The target was the Co-chaperone DjlA N-terminal domain-containing protein from Alphaproteobacteria, with the sequence: MATHHDSLIAIMVLVSAADNDIADQELKKMADVVRSWPVFNTFDIETLPETARRIATALEGEDGLEVLFGDMQSALSSQLCETGYALACEMAAADGVLTDEEMQVLELVRHRLNIDRLIAAGIERGARARYAVA

The starting binder was a 116-residue nanobody: EVQLVESGGGLVQAGGSLRLSCAASGSLFNVISVGWYRQAPGKQRVVVASIFDLTLTEYSNSVKGRFTISRDNAKNTVYLQMNSLKPEDTAVYYCWLFKLLSGNYWGQGTQVTVSS

In silico complex, binder last:
Amino acid sequence: MATHHDSLIAIMVLVSAADNDIADQELKKMADVVRSWPVFNTFDIETLPETARRIATALEGEDGLEVLFGDMQSALSSQLCETGYALACEMAAADGVLTDEEMQVLELVRHRLNIDRLIAAGIERGARARYAVA
Amino acid sequence: EVQLVESGGGLVQAGGSLRLSCAASGSLFNVISVGWYRQAPGKQRVVVASIFDLTLTEYSNSVKGRFTISRDNAKNTVYLQMNSLKPEDTAVYYCWLFKLLSGNYWGQGTQVTVSS
């Protein structure tokens, strides 16, 4: 059974690995989020690389997406599903430009976690505003 | 690796119908989206129809009500039923698939020509 921390990390892994394996740069982005977001206050950050790689490996297995989302739906409240979508948007927005692959993964997360389109749009705009440059 | 092979294109009179098929082979786990794009001469390749997350169909406005996308999981095949065809539907039609961790895969394309 996955914890809510594992589920939130899995959402970040999905975005980070949209079109390729997780690079060290992507792990550093995840670590920055985990260090700063209150939902991770009790998470042991030293376990993050192992946790992210375990999840990425599980995704490559048969039915990996179905199992992963089943675990997320079981572990996350509706409020934490919105937090998870916010995390996905932060991971995608950090590079400044959304790829088509990242947009598909964001839509997958929104759909599977039953996030209302208006709420999702608000979360997306917030992430875009955080990473704007002058 | 994934291979996509289209079939079913050809010449048809306006008002007619065609059924395109796309057979997929190779490693097909983590497929998120499958669908059809088309490219008319001198134009950009644009989406026609897709199946997202195995169940959610979407269509471009220009083909809604005339085209139907479907799939047969047992055969790993995606279909595009094209009814009430118009000359502006003339294009090369490409099968498309998006696989998490791997990215986009495209078929070679099949020509559809609708004569008036």

The site comprised target helices carrying A17, A18, L59, L65 and the stretch from E101 to R112, together with adjoining loops. Residues were numbered sequentially along each chain, without an antibody numbering scheme. All structures and all effects on binding were inferred by computation, and none was measured. Each mutant was built on, and compared with, the best design so far, termed the template.

## Mutant 1: F98Y

With F98Y, predicted binding to the target improved. Both aromatic rings at this CDR3 position lay against target E101 and Q104, but tyrosine also formed a hydrogen bond to the backbone of target A18. The added hydroxyl probably helped by bridging two parts of the site. This mutant became the template.

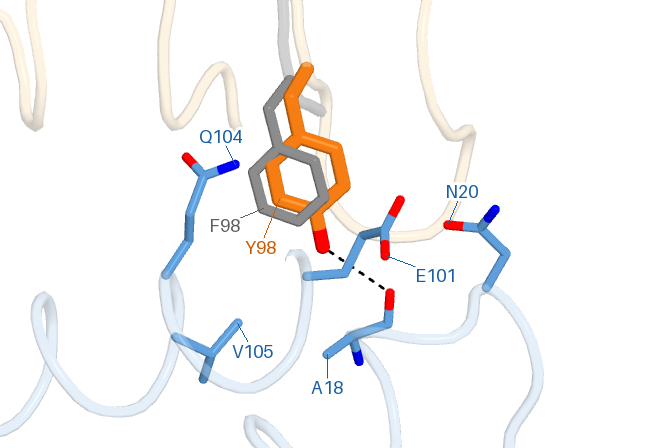
F98Y beside target A18, E101 and Q104, with the old side chain in gray, the new one in orange and target residues in blue. Each close-up shows one of several predicted models, with close polar atoms joined by dashes; the text follows the consensus of the predictions, so the two can differ.

## Mutant 2: S33T+S102G

Introduced into the template, S33T+S102G was a predicted improvement for binding. In CDR1, threonine retained serine's hydrogen bond to target Q104. In CDR3, G102 grazed target N20, whereas serine had made no stable contact. These small differences did not explain the gain, and both replacements were carried forward.

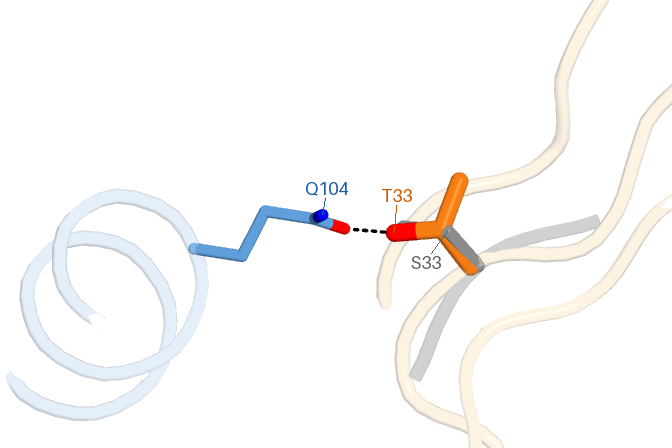
S33T beside target Q104.

## Mutant 3: L56T+L100Y

L56T+L100Y shifted modelled binding unfavorably. Threonine in CDR2 lost leucine's contact with target H111. In CDR3, L100 had rested on target A17 and L59; tyrosine met target L14, L59, L65 and V105 and hydrogen-bonded to the L14 backbone. However, binder Y98 and N104 lost their hydrogen bonds to target A18 and E101, respectively. The larger ring may have displaced its loop, although neither replacement was tested alone.

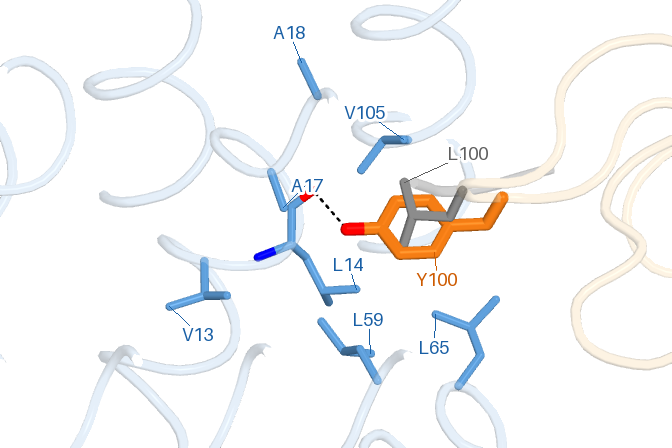
L100Y among target L14, A17, L59, L65 and V105.

## Mutant 4: N30V

The N30V mutant was expected to bind far more weakly than the template. Asparagine in CDR1 had hydrogen-bonded to the backbone of target L59 and L65. Valine touched both residues, but its side chain could form no such bonds, and binder I32 lost contact with target L108. Hydrophobic contact was apparently a poor substitute for polar anchoring here.

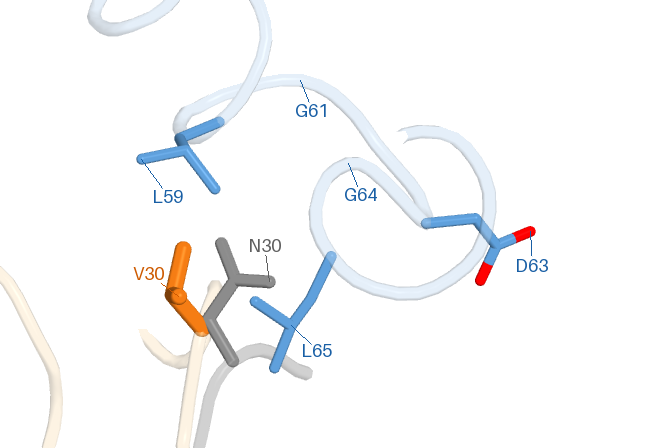
N30V near target L59, G61 and L65.

## Mutant 5: F52S+L56P

F52S+L56P gave a much worse predicted binder. In the template's CDR2, F52 had covered target E107 and L108, and L56 had leaned on target H111. The mutant could not be placed reliably on the target. Loss of hydrophobic surface, a backbone constrained by proline, or both could have been responsible.

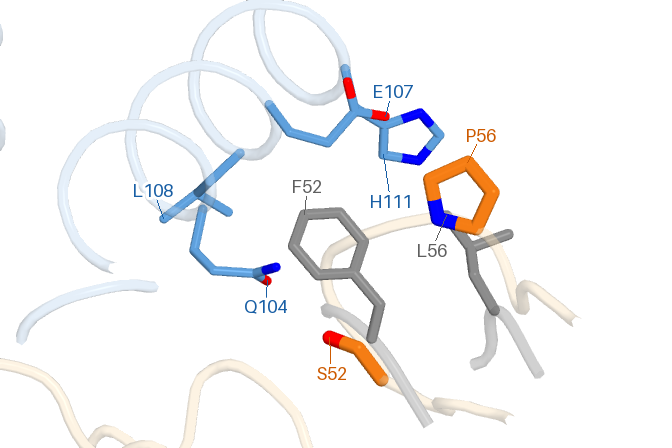
F52S+L56P with target Q104, E107, L108 and H111.

## Mutant 6: N30M+L54E+W96S

Computed affinity after N30M+L54E+W96S was greatly reduced. Methionine touched target L59 and E60 but lacked asparagine's bonds to the target backbone. In CDR2, glutamate put a negative charge near target E66, which leucine had only brushed. In CDR3, serine lost tryptophan's marginal contact with target Q104. Any of these could have contributed, though the missing hydrogen bonds echoed N30V.

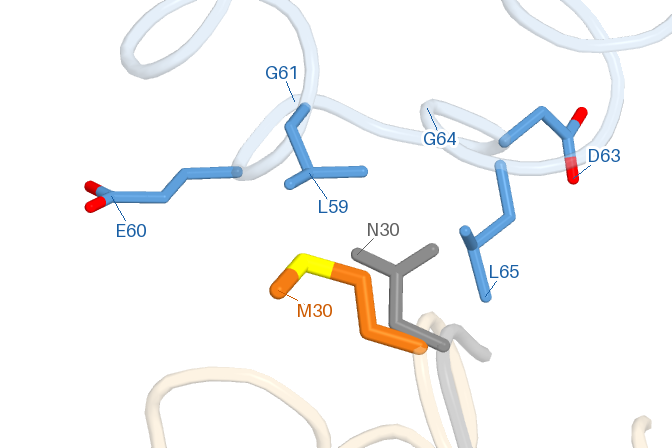
N30M near target L59, E60 and L65.

## Mutant 7: N30H+L54W

With N30H+L54W, predicted binding remained about the same. Histidine hydrogen-bonded to the target backbone at L59 and G61, in place of L59 and L65, and lay against target G64 and L65. Binder W54 found no stable partner. Set beside valine and methionine, histidine suggested that position 30 needed a hydrogen-bond donor. The template was left unchanged.

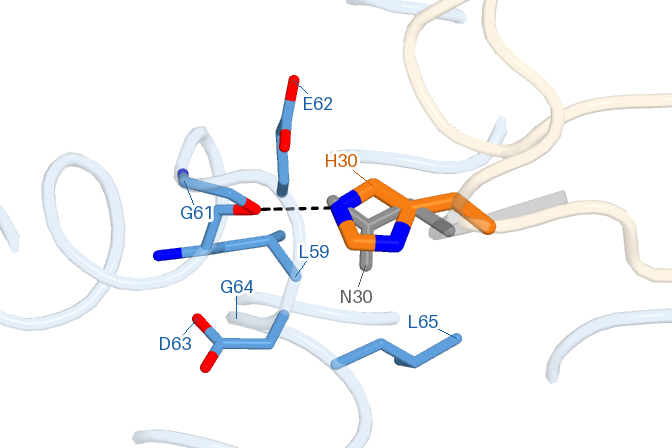
N30H near target L59, G61, G64 and L65.

## Mutant 8: F52D

Introduced alone, F52D was a severe setback for modelled binding. No dependable complex emerged once the ring lying on target E107 and L108 was gone. Aspartate plausibly carried a double cost, removing nonpolar cover from the leucine and bringing a like charge toward the glutamate.

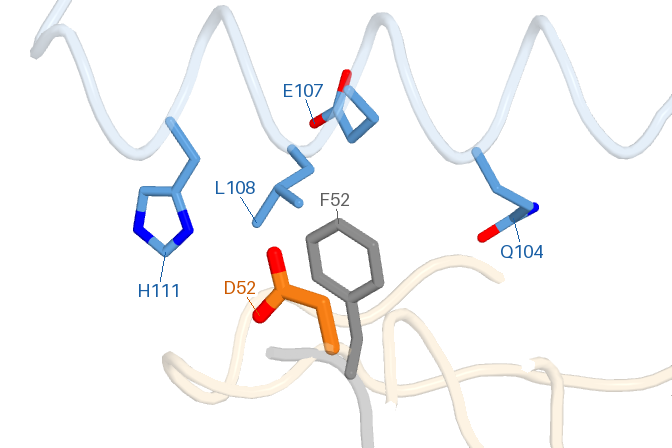
F52D with target Q104, E107, L108 and H111.

## Mutant 9: I32P

Placed in the template, I32P shifted predicted binding sharply downward. Proline in CDR1 kept isoleucine's contact with target L108 and added target L65, while binder N30 and L100 no longer nestled against target L65 and A17, respectively. These contacts did not account for so large a decline; proline may have strained the loop.

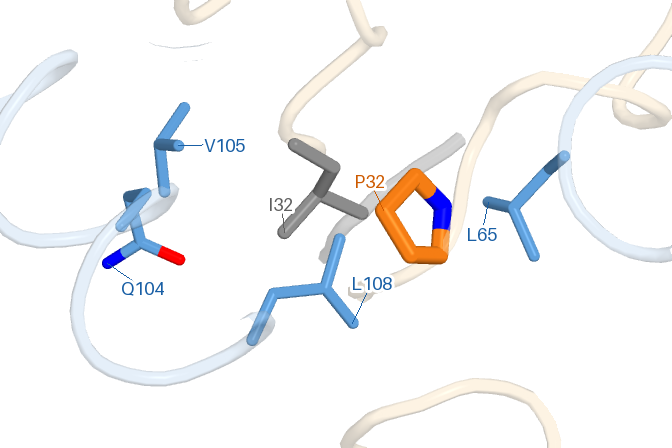
I32P among target L65, Q104, V105 and L108.

## Mutant 10: Y98S

The Y98S mutant was expected to show much weaker binding than the template, and its position on the target was uncertain. Tyrosine had spanned target E101, Q104 and the A18 backbone. Serine retained a hydroxyl but presumably lacked both the reach for that hydrogen bond and the bulk to fill the space.

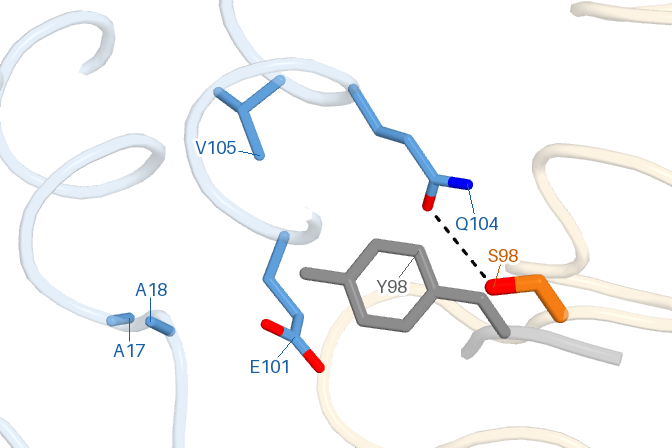
Y98S with target A18, E101 and Q104.

## Mutant 11: D53Y

D53Y yielded a worse predicted binder. Aspartate in CDR2 had formed a salt bridge with target R112 and a hydrogen bond to target H111. Tyrosine lost both, although it touched target L65, E66, L108 and R112 and hydrogen-bonded to E66. The broader contact apparently failed to repay the loss of charge pairing.

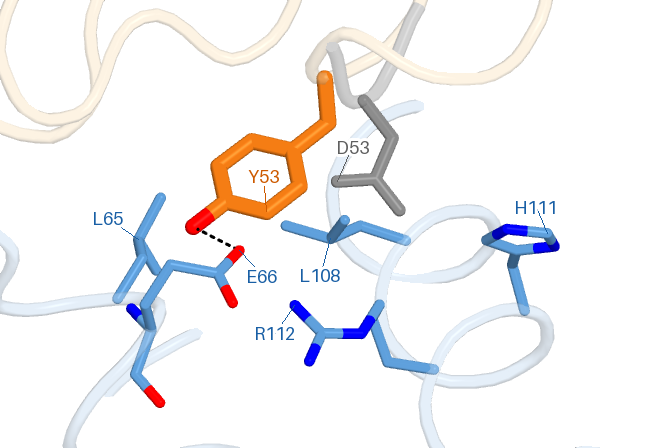
D53Y among target L65, E66, L108, H111 and R112.

## Mutant 12: I32T+F52Y

Modelled affinity after I32T+F52Y fell steeply. Both original side chains had rested on target L108, and the mutant had no trustworthy binding arrangement. Each replacement added a hydroxyl, which may have been ill suited to this nonpolar patch, but their effects could not be separated.

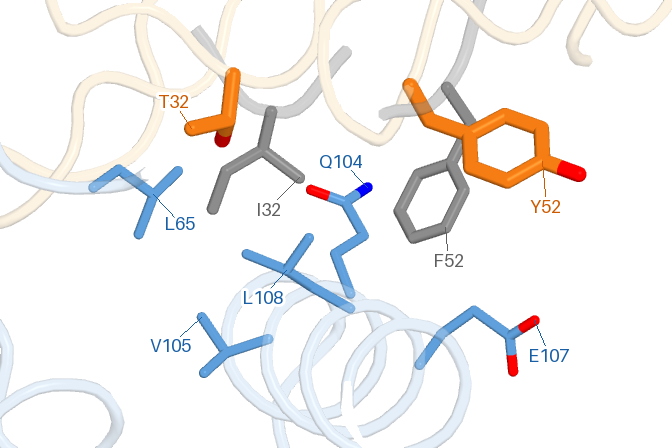
I32T+F52Y with target L65, Q104, E107 and L108.

## Mutant 13: T33R

For the T33R mutant, computed binding strengthened. Arginine preserved threonine's hydrogen bond to target Q104 and reached target E107 to form a salt bridge, the likely source of the gain. Binder F52 and D53 also settled against target H111, although D53 lost its hydrogen bond there. This mutant became the template.

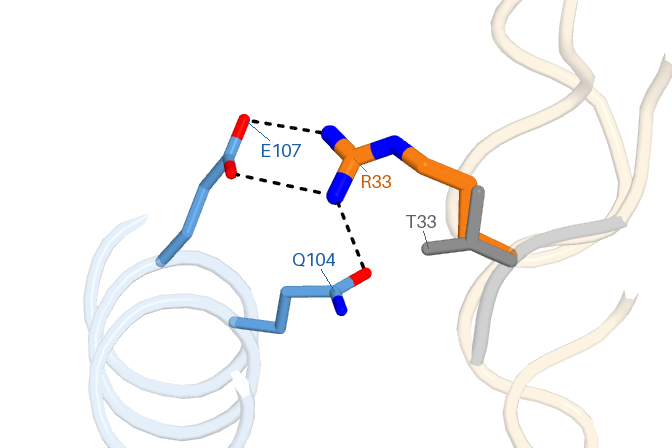
T33R beside target Q104 and E107.

## Mutant 14: R33H

In this template, R33H was a setback for predicted binding. Histidine lay against target Q104 and still hydrogen-bonded to it, but the salt bridge to target E107 disappeared. A shorter, mostly neutral side chain probably could not replace that attraction, and arginine was retained.

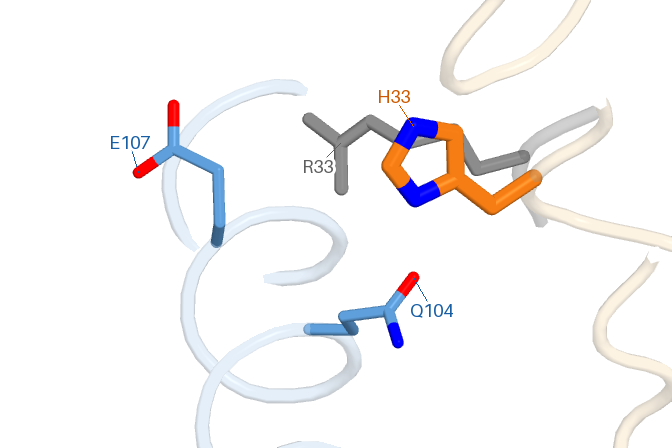
R33H beside target Q104 and E107.

## Mutant 15: R33T+F52L+L54G

R33T+F52L+L54G shifted modelled binding favorably. Threonine gave up the salt bridge to target E107 but kept the hydrogen bond to target Q104. Binder L52 still covered target E107 and L108, exchanging H111 for Q104, while binder G54 made no lasting contact. Binder I32 and W96 also closed onto target Q104, and binder L100 onto target L65.

Since threonine had been inferior to arginine in isolation, the gain presumably arose from one or both smaller CDR2 residues allowing a closer fit. All three replacements entered the template.

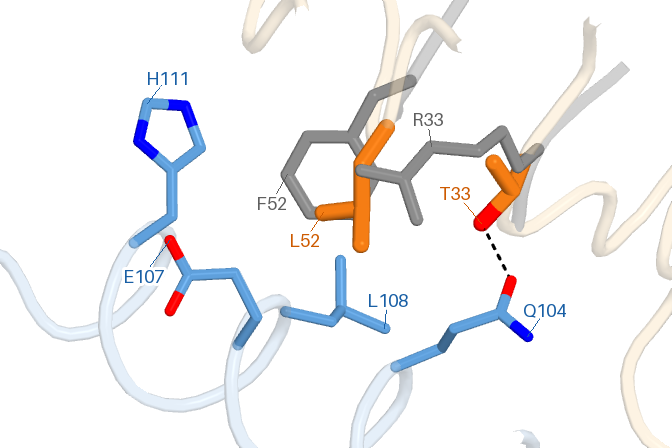
R33T+F52L with target Q104, E107, L108 and H111.

## Mutant 16: D53N+Y98F

The D53N+Y98F mutant was predicted to bind far less well than the template. Asparagine lost the salt bridge to target R112 and retained contact only with target L108. Phenylalanine stayed against target E101 and Q104 but could not bond to the A18 backbone. The earlier single mutants D53Y and F98Y suggested that both losses mattered.

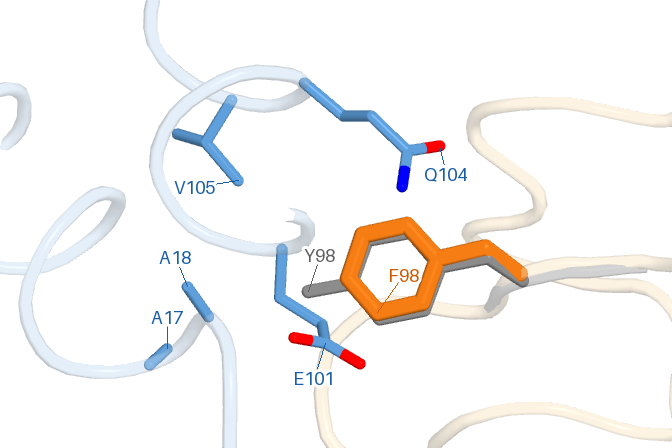
Y98F beside target A18, E101 and Q104.

## The final design

Mutant 15 was the best design overall, with far stronger predicted binding than the starting nanobody. It differed from the start by S33T+F52L+L54G+F98Y+S102G: EVQLVESGGGLVQAGGSLRLSCAASGSLFNVITVGWYRQAPGKQRVVVASILDGTLTEYSNSVKGRFTISRDNAKNTVYLQMNSLKPEDTAVYYCWLYKLLGGNYWGQGTQVTVSS

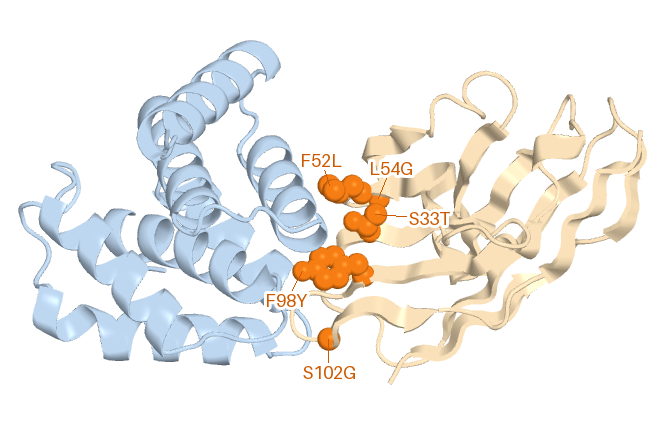
The final complex, with the target in pale blue, the binder in pale orange and side chains differing from the start as orange spheres.

The predictions favored a binder combining nonpolar contact with well-placed polar anchors. Binder I32 and L52 covered target L108, binder L56 met target E107 and H111, and binder L100 and L101 lay over target A17 and L59. The preferred anchors were a donor to the target backbone at position 30, aspartate at 53 facing target R112, and tyrosine at 98 reaching target A18. Position 33 suited a hydrogen-bonding partner for target Q104: arginine was preferred alongside binder F52, while threonine served in the final combination.

The predictions disfavored nonpolar residues at binder position 30, proline at 32, an acidic or probably any polar residue at 52, loss of the charge at 53, and removal of either the ring or the hydroxyl at 98.